# Substitutions in a nanobody against an MmcQ/YjbR family protein

A phenylalanine on a loop marked this site on a bacterial MmcQ/YjbR family DNA-binding protein, offering an aromatic ring on a surface rich in lysines. The binder was a 126-residue nanobody, and both chains are numbered sequentially, without an antibody scheme. All structures and binding outcomes here were computed, and none was measured.

Target sequence: MNLEKIREYCLAKKGVEESFPFDETTLVFKVMGKIFALIDIEERRSINLKCEPELALELRARYPDMVLPGWHMNKKHWNRYTL

Starting nanobody: EVQLVESGGGLVQAGDSLRLSCTASGRLSKYSSLAWFRQAPGKEREFVSVIGWLAGDTDYADSVRGRFSISADSAKNTVYLQMNSLKPEDTAVYYCAVSDKYYDDPDVEPSDMDHWGQGTQVTVSS

At the start, binder K30, Y31 and A55 gathered around that phenylalanine, target F22. CDR3 ran along the target loop from H72 to H77, while binder aspartates paired with target K30, K34, K50 and K76.

## Step 1: Y103N

Y103N probably improved binding, according to the prediction, and was carried forward. In CDR3, the tyrosine had rested against target N74. The smaller asparagine kept that contact and added a hydrogen bond, plausibly because one amide suits another. Binder E109 also gained a salt bridge to target K76.

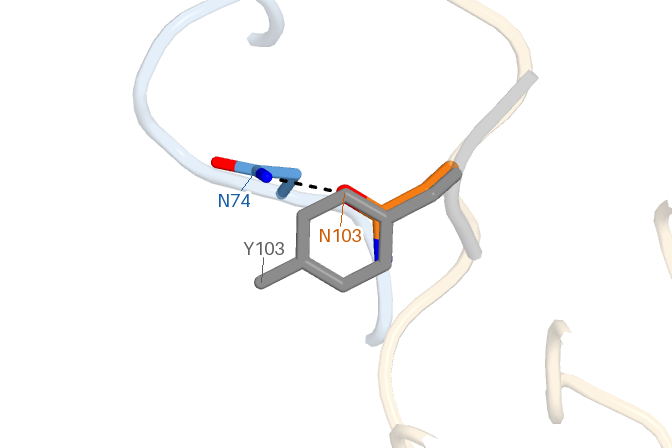
Y103N beside target N74, with the old side chain gray, the new one orange and the target blue. The close-ups each come from a single predicted structure, whose polar contacts are dashed; a bond that most other predictions lack is treated as absent in the text.

## Step 2: Y31Q, A55Y and D107S

In terms of predicted binding, Y31Q with A55Y and D107S was a large setback from the running best. No reliable pose emerged. Previously, Y31 had touched target F22 and H72, A55 had met F22, and D107 had hydrogen-bonded to target K76 and H77. With every CDR altered, no single substitution could be blamed.

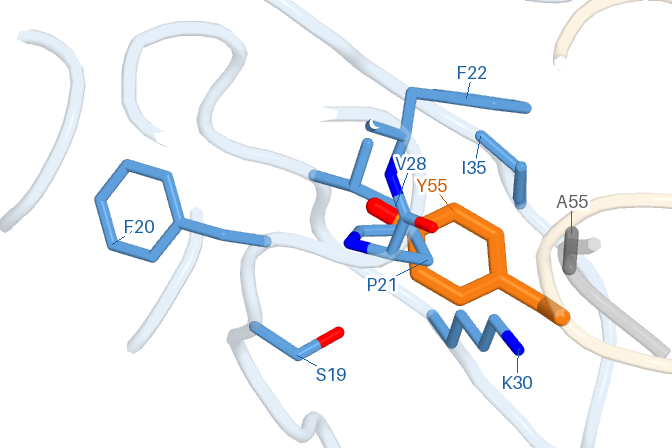
A55Y laid onto the earlier pose, near target P21, F22, K30 and I35.

## Step 3: Y102L, E109Y and D112L

Versus the running best, the variant with Y102L, E109Y and D112L was predicted to bind far worse, and its placement was uncertain. In CDR3, Y102 had nestled against target F22, I35, M73 and W78, while both acids had paired with target K76. Losing the ring, the charges or both may have been responsible.

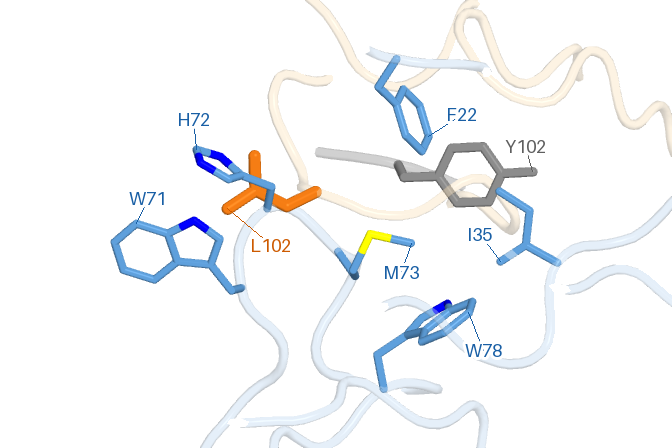
Y102L laid onto the earlier pose, among target F22, I35, M73 and W78.

## Step 4: A55L

Consider A55L, which tended to worsen modelled binding. The CDR2 alanine had touched target F22 and made a backbone hydrogen bond to target K30. Leucine reached target P21, F22 and I35 but lost that bond, and binder D57 lost its hydrogen bond to the I35 backbone. Wider hydrophobic contact was evidently not enough, though the contacts left the cause unclear.

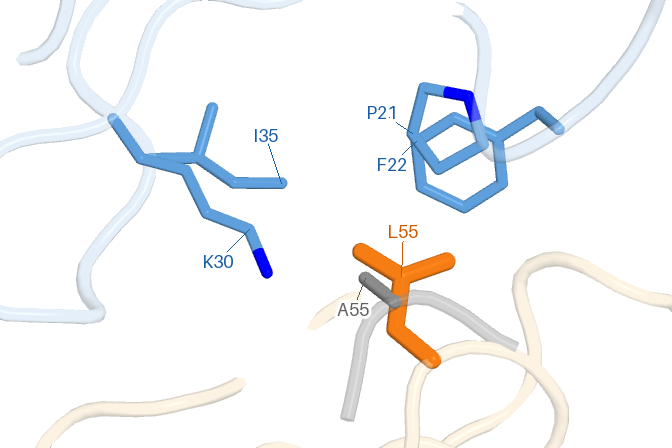
A55L beside target P21, F22, K30 and I35.

## Step 5: D112P

Now, when it came to D112P, predicted binding got far worse, and no dependable pose was found. The aspartate, late in CDR3, had formed a salt bridge with target K76. Proline removes the charge, but it also restricts the backbone and lacks an amide hydrogen, so the harm may have come from a distorted loop.

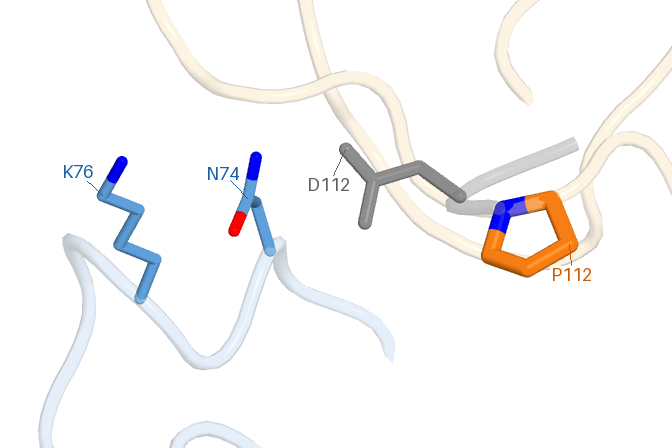
D112P near target N74 and K76.

## Step 6: Y102K

Y102K probably impaired binding severely, as modelled, leaving the complex without a trustworthy arrangement. The tyrosine had lain against nonpolar target side chains while its backbone paired with that of target H72 and N74. Lysine is flexible and ends in a charge, likely a poor replacement for a broad ring in those surroundings.

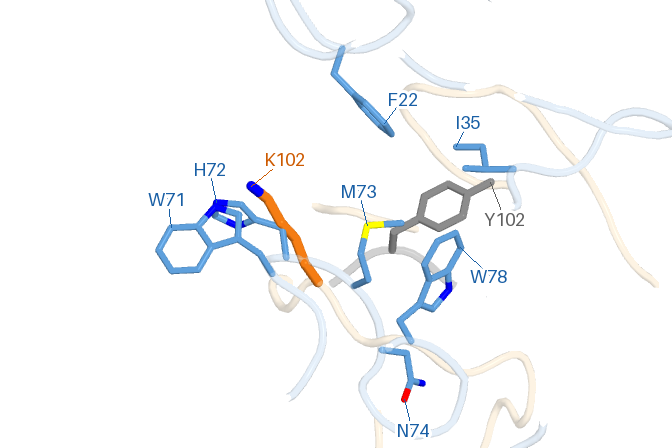
Y102K laid onto the earlier pose, among target F22, I35, M73 and W78.

## Step 7: G52T, A55L and D112Q

In terms of computed binding, G52T with A55L and D112Q was an improvement over the running best, and all three joined Y103N. In CDR2, position 52 had no lasting target contact before or after. L55 covered target P21 and F22, and binder L54 also reached F22. Q112 leaned on target K76 in place of the salt bridge.

Since A55L alone had fared worse, one or both of its companions presumably tipped the balance. The contacts did not show how.

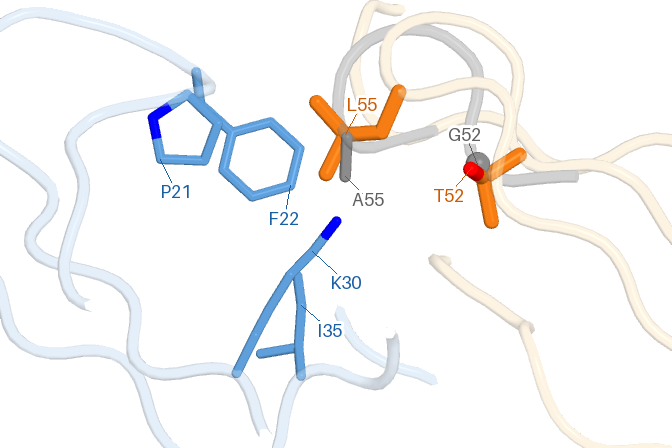
A55L and G52T, with target P21, F22, K30 and I35.

## Step 8: Y102I

Versus the running best, Y102I was expected to bind far worse. Isoleucine preserved the backbone pairing with target H72 and N74 and still touched F22 and M73, but it no longer reached I35. Binder K30 also lost a hydrogen bond to the target F22 backbone. Hydrophobicity alone seemed insufficient without the reach and flat shape of tyrosine.

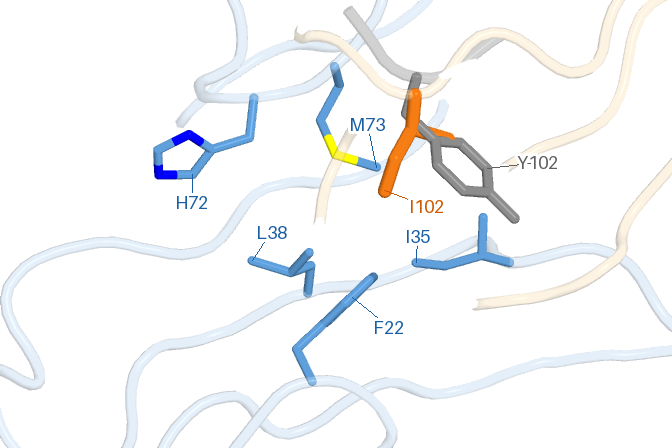
Y102I among target F22, I35, H72 and M73.

## Step 9: E109Q

Consider E109Q, which tended to weaken predicted binding. The CDR3 glutamate had lain along target K76 and formed a salt bridge with it, whereas glutamine only grazed the lysine. Because the two side chains are nearly the same size, the comparison pointed to the negative charge as the useful feature.

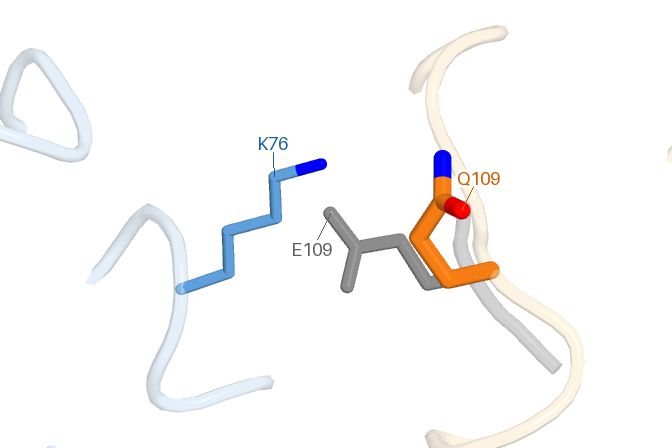
E109Q beside target K76.

## Step 10: Y31N

When it came to Y31N, modelled binding got far worse. The CDR1 tyrosine had spanned target F22 and H72, which lie on separate loops, and the short, polar asparagine scarcely reached either. Binder K101 and Y102 also lost some contact with target N74, suggesting that the ring had helped seat the wider interface.

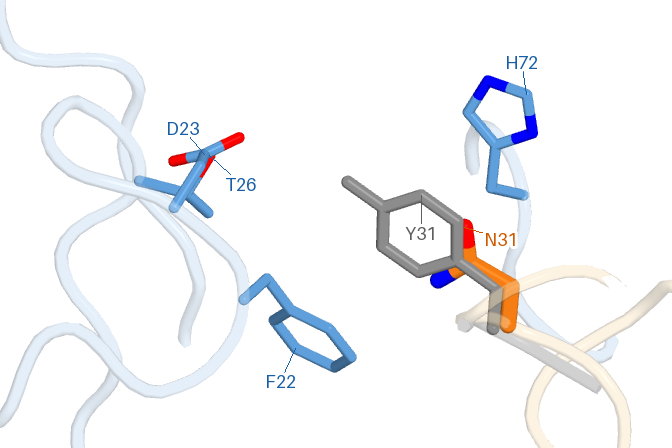
Y31N near target F22, D23 and H72.

## Step 11: K30D, L55T and D57T

Together, binder K30D, L55T and D57T probably impaired binding greatly, by the prediction, and yielded no credible pose. Binder K30 had paired with target D23, L55 had covered target P21 and F22, and D57 had paired with target K30. The reversed charge, the smaller nonpolar surface and the missing acid could each have contributed.

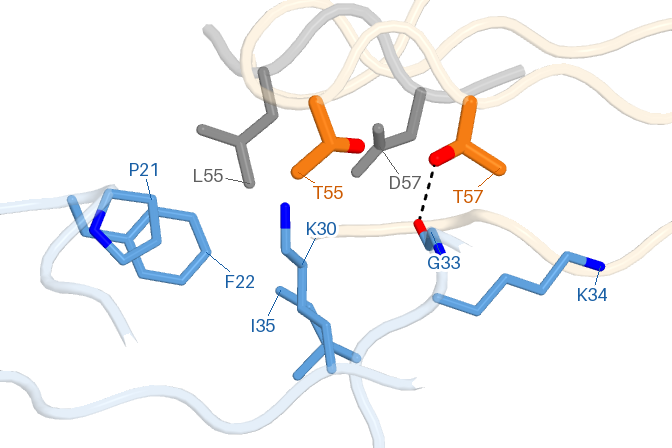
L55T and D57T near target P21, F22, K30 and K34.

## Step 12: Y31M, Y102W and D107R

In terms of expected binding, Y31M with Y102W and D107R fell far behind the running best, and the binder could not be placed with confidence. Both tyrosines had touched target F22, and D107 had engaged target K76 and H77. Arginine may have repelled K76, but its effect could not be separated from those of the other substitutions.

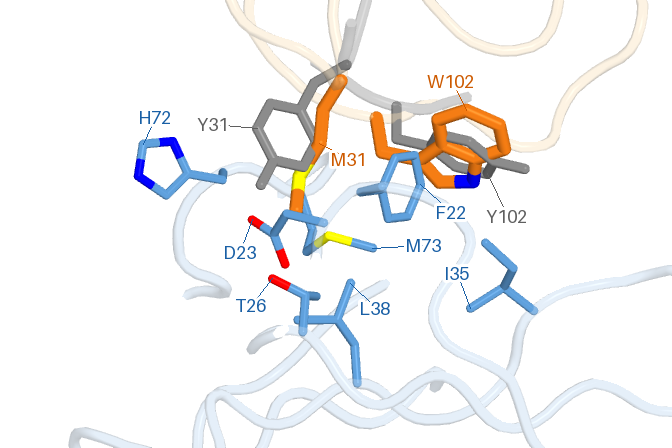
Y102W and Y31M near target F22, I35, H72 and M73.

## Step 13: K101R

Versus the running best, K101R was predicted to bind better, and it was kept. The CDR3 lysine had rested on target H72, M73 and N74. Arginine retained those contacts, reached target K75 and hydrogen-bonded to the backbone of G70 and M73.

Its guanidinium group is well suited to backbone carbonyls. That benefit apparently outweighed both the nearby positive charge of K75 and the loss of the salt bridge between binder K30 and target D23.

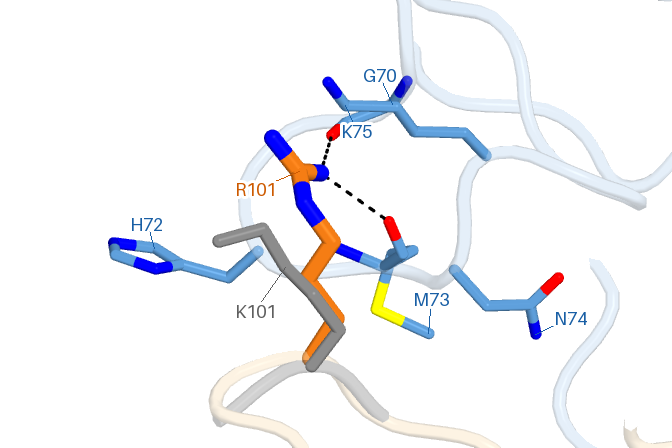
K101R beside target G70, H72, M73, N74 and K75.

## Step 14: R101T

Consider R101T, which sharply worsened computed binding. Threonine still touched target H72, M73 and N74, but the hydrogen bonds to the G70 and M73 backbone vanished, probably because it was too short. Binder Y31 also lost contact with target W71. The salt bridge from binder K30 to target D23 returned without making up the difference.

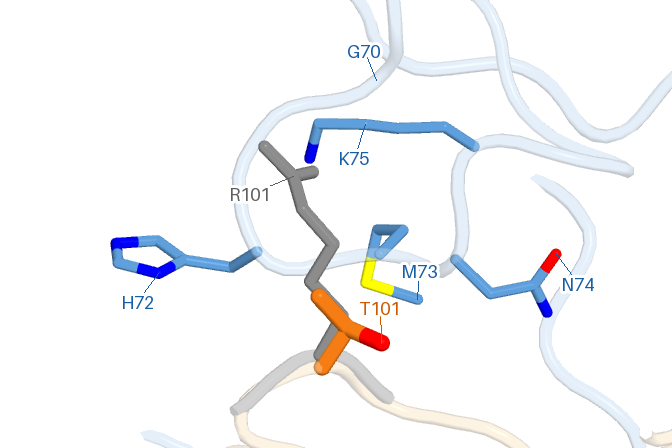
R101T beside target G70, H72, M73 and N74.

## Step 15: Y31F, D57Y and N103K

Now, with Y31F, D57Y and N103K, predicted binding got far worse, and the pose was unresolved. Y31 had contacted target F22, W71 and H72, D57 had paired with target K30, and N103 had touched target N74. Removing an acid and adding a lysine may have suited this basic surface poorly, while the effect of losing the tyrosine hydroxyl remained unknown.

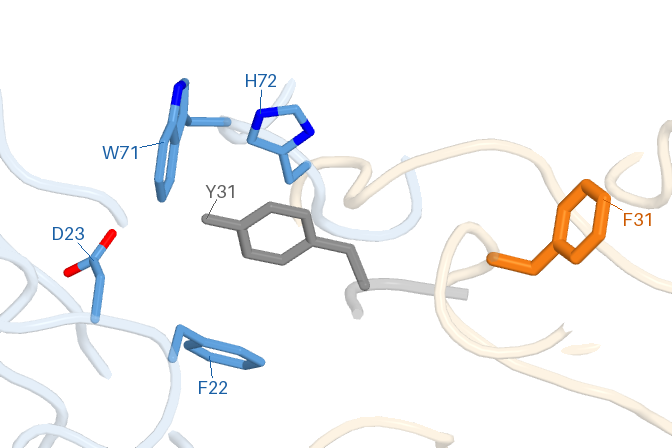
Y31F laid onto the earlier pose, near target F22, W71 and H72.

## Step 16: E109R

E109R probably impaired binding, judging by the model. Arginine gave up the glutamate's salt bridge and made only glancing contact with target K76. A neutral and a positive replacement had now both fared worse, strengthening the inference that this position was best served by an acid.

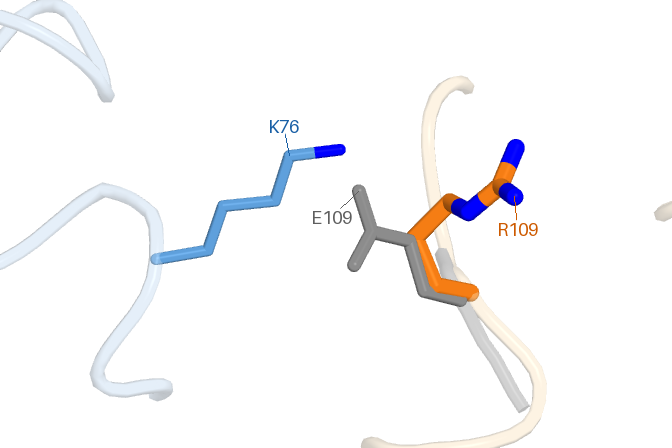
E109R beside target K76.

## Step 17: R101N, D105Q and E109D

In terms of predicted binding, R101N with D105Q and E109D was a large loss relative to the running best. N101 touched target H72 and M73 but lacked arginine's bonds to the backbone. Q105 stayed against target H77 without the aspartate's salt bridge to K50 or hydrogen bond to N74. D109 lost steady contact with target K76, hinting that length mattered as well as charge. Any of these CDR3 changes could have contributed.

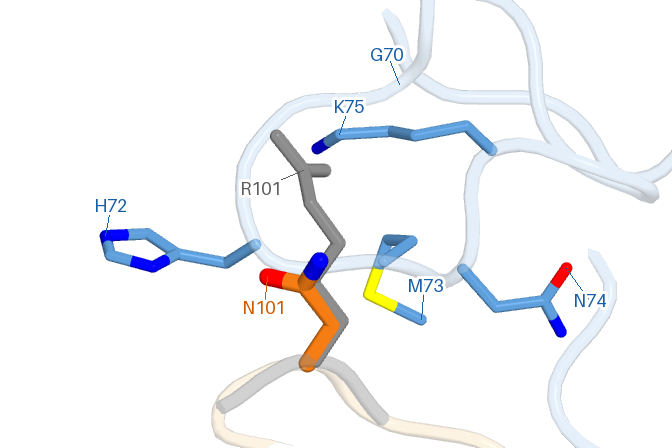
R101N beside target G70, H72, M73 and N74.

## The final design and what this target wants

The overall best design came from step 13 and carried G52T, A55L, K101R, Y103N and D112Q. It was predicted to bind far better than the start, with a confidently modelled interface.

Final sequence: EVQLVESGGGLVQAGDSLRLSCTASGRLSKYSSLAWFRQAPGKEREFVSVITWLLGDTDYADSVRGRFSISADSAKNTVYLQMNSLKPEDTAVYYCAVSDRYNDDPDVEPSQMDHWGQGTQVTVSS

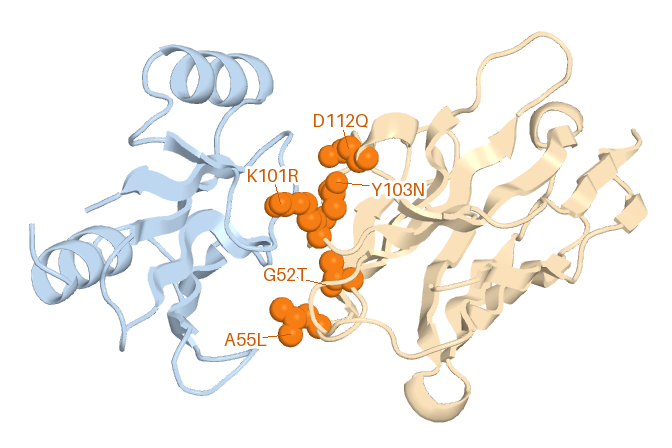
The final complex, with the target pale blue, the binder pale orange and side chains that differ from the start as orange spheres.

The predictions favored tyrosines at binder positions 31 and 102, bridging target F22 and the loop holding H72 and M73. L54 and L55 added nonpolar cover over F22, although L55 was favored only in company with T52 and Q112. Along the target loop from G70 to N74, they favored arginine at 101 for its hydrogen bonds to the backbone, and a compact asparagine at 103.

Around this core, the favored design answered target lysines with acids: D57 for K30, D59 for K34, D104 and D105 for K50, and D107 and E109 for K76. Of these, only E109 was tested alone. The predictions argued against isoleucine or lysine at 102, asparagine at 31, a short side chain at 101, proline at 112, and a neutral or positive residue at 109.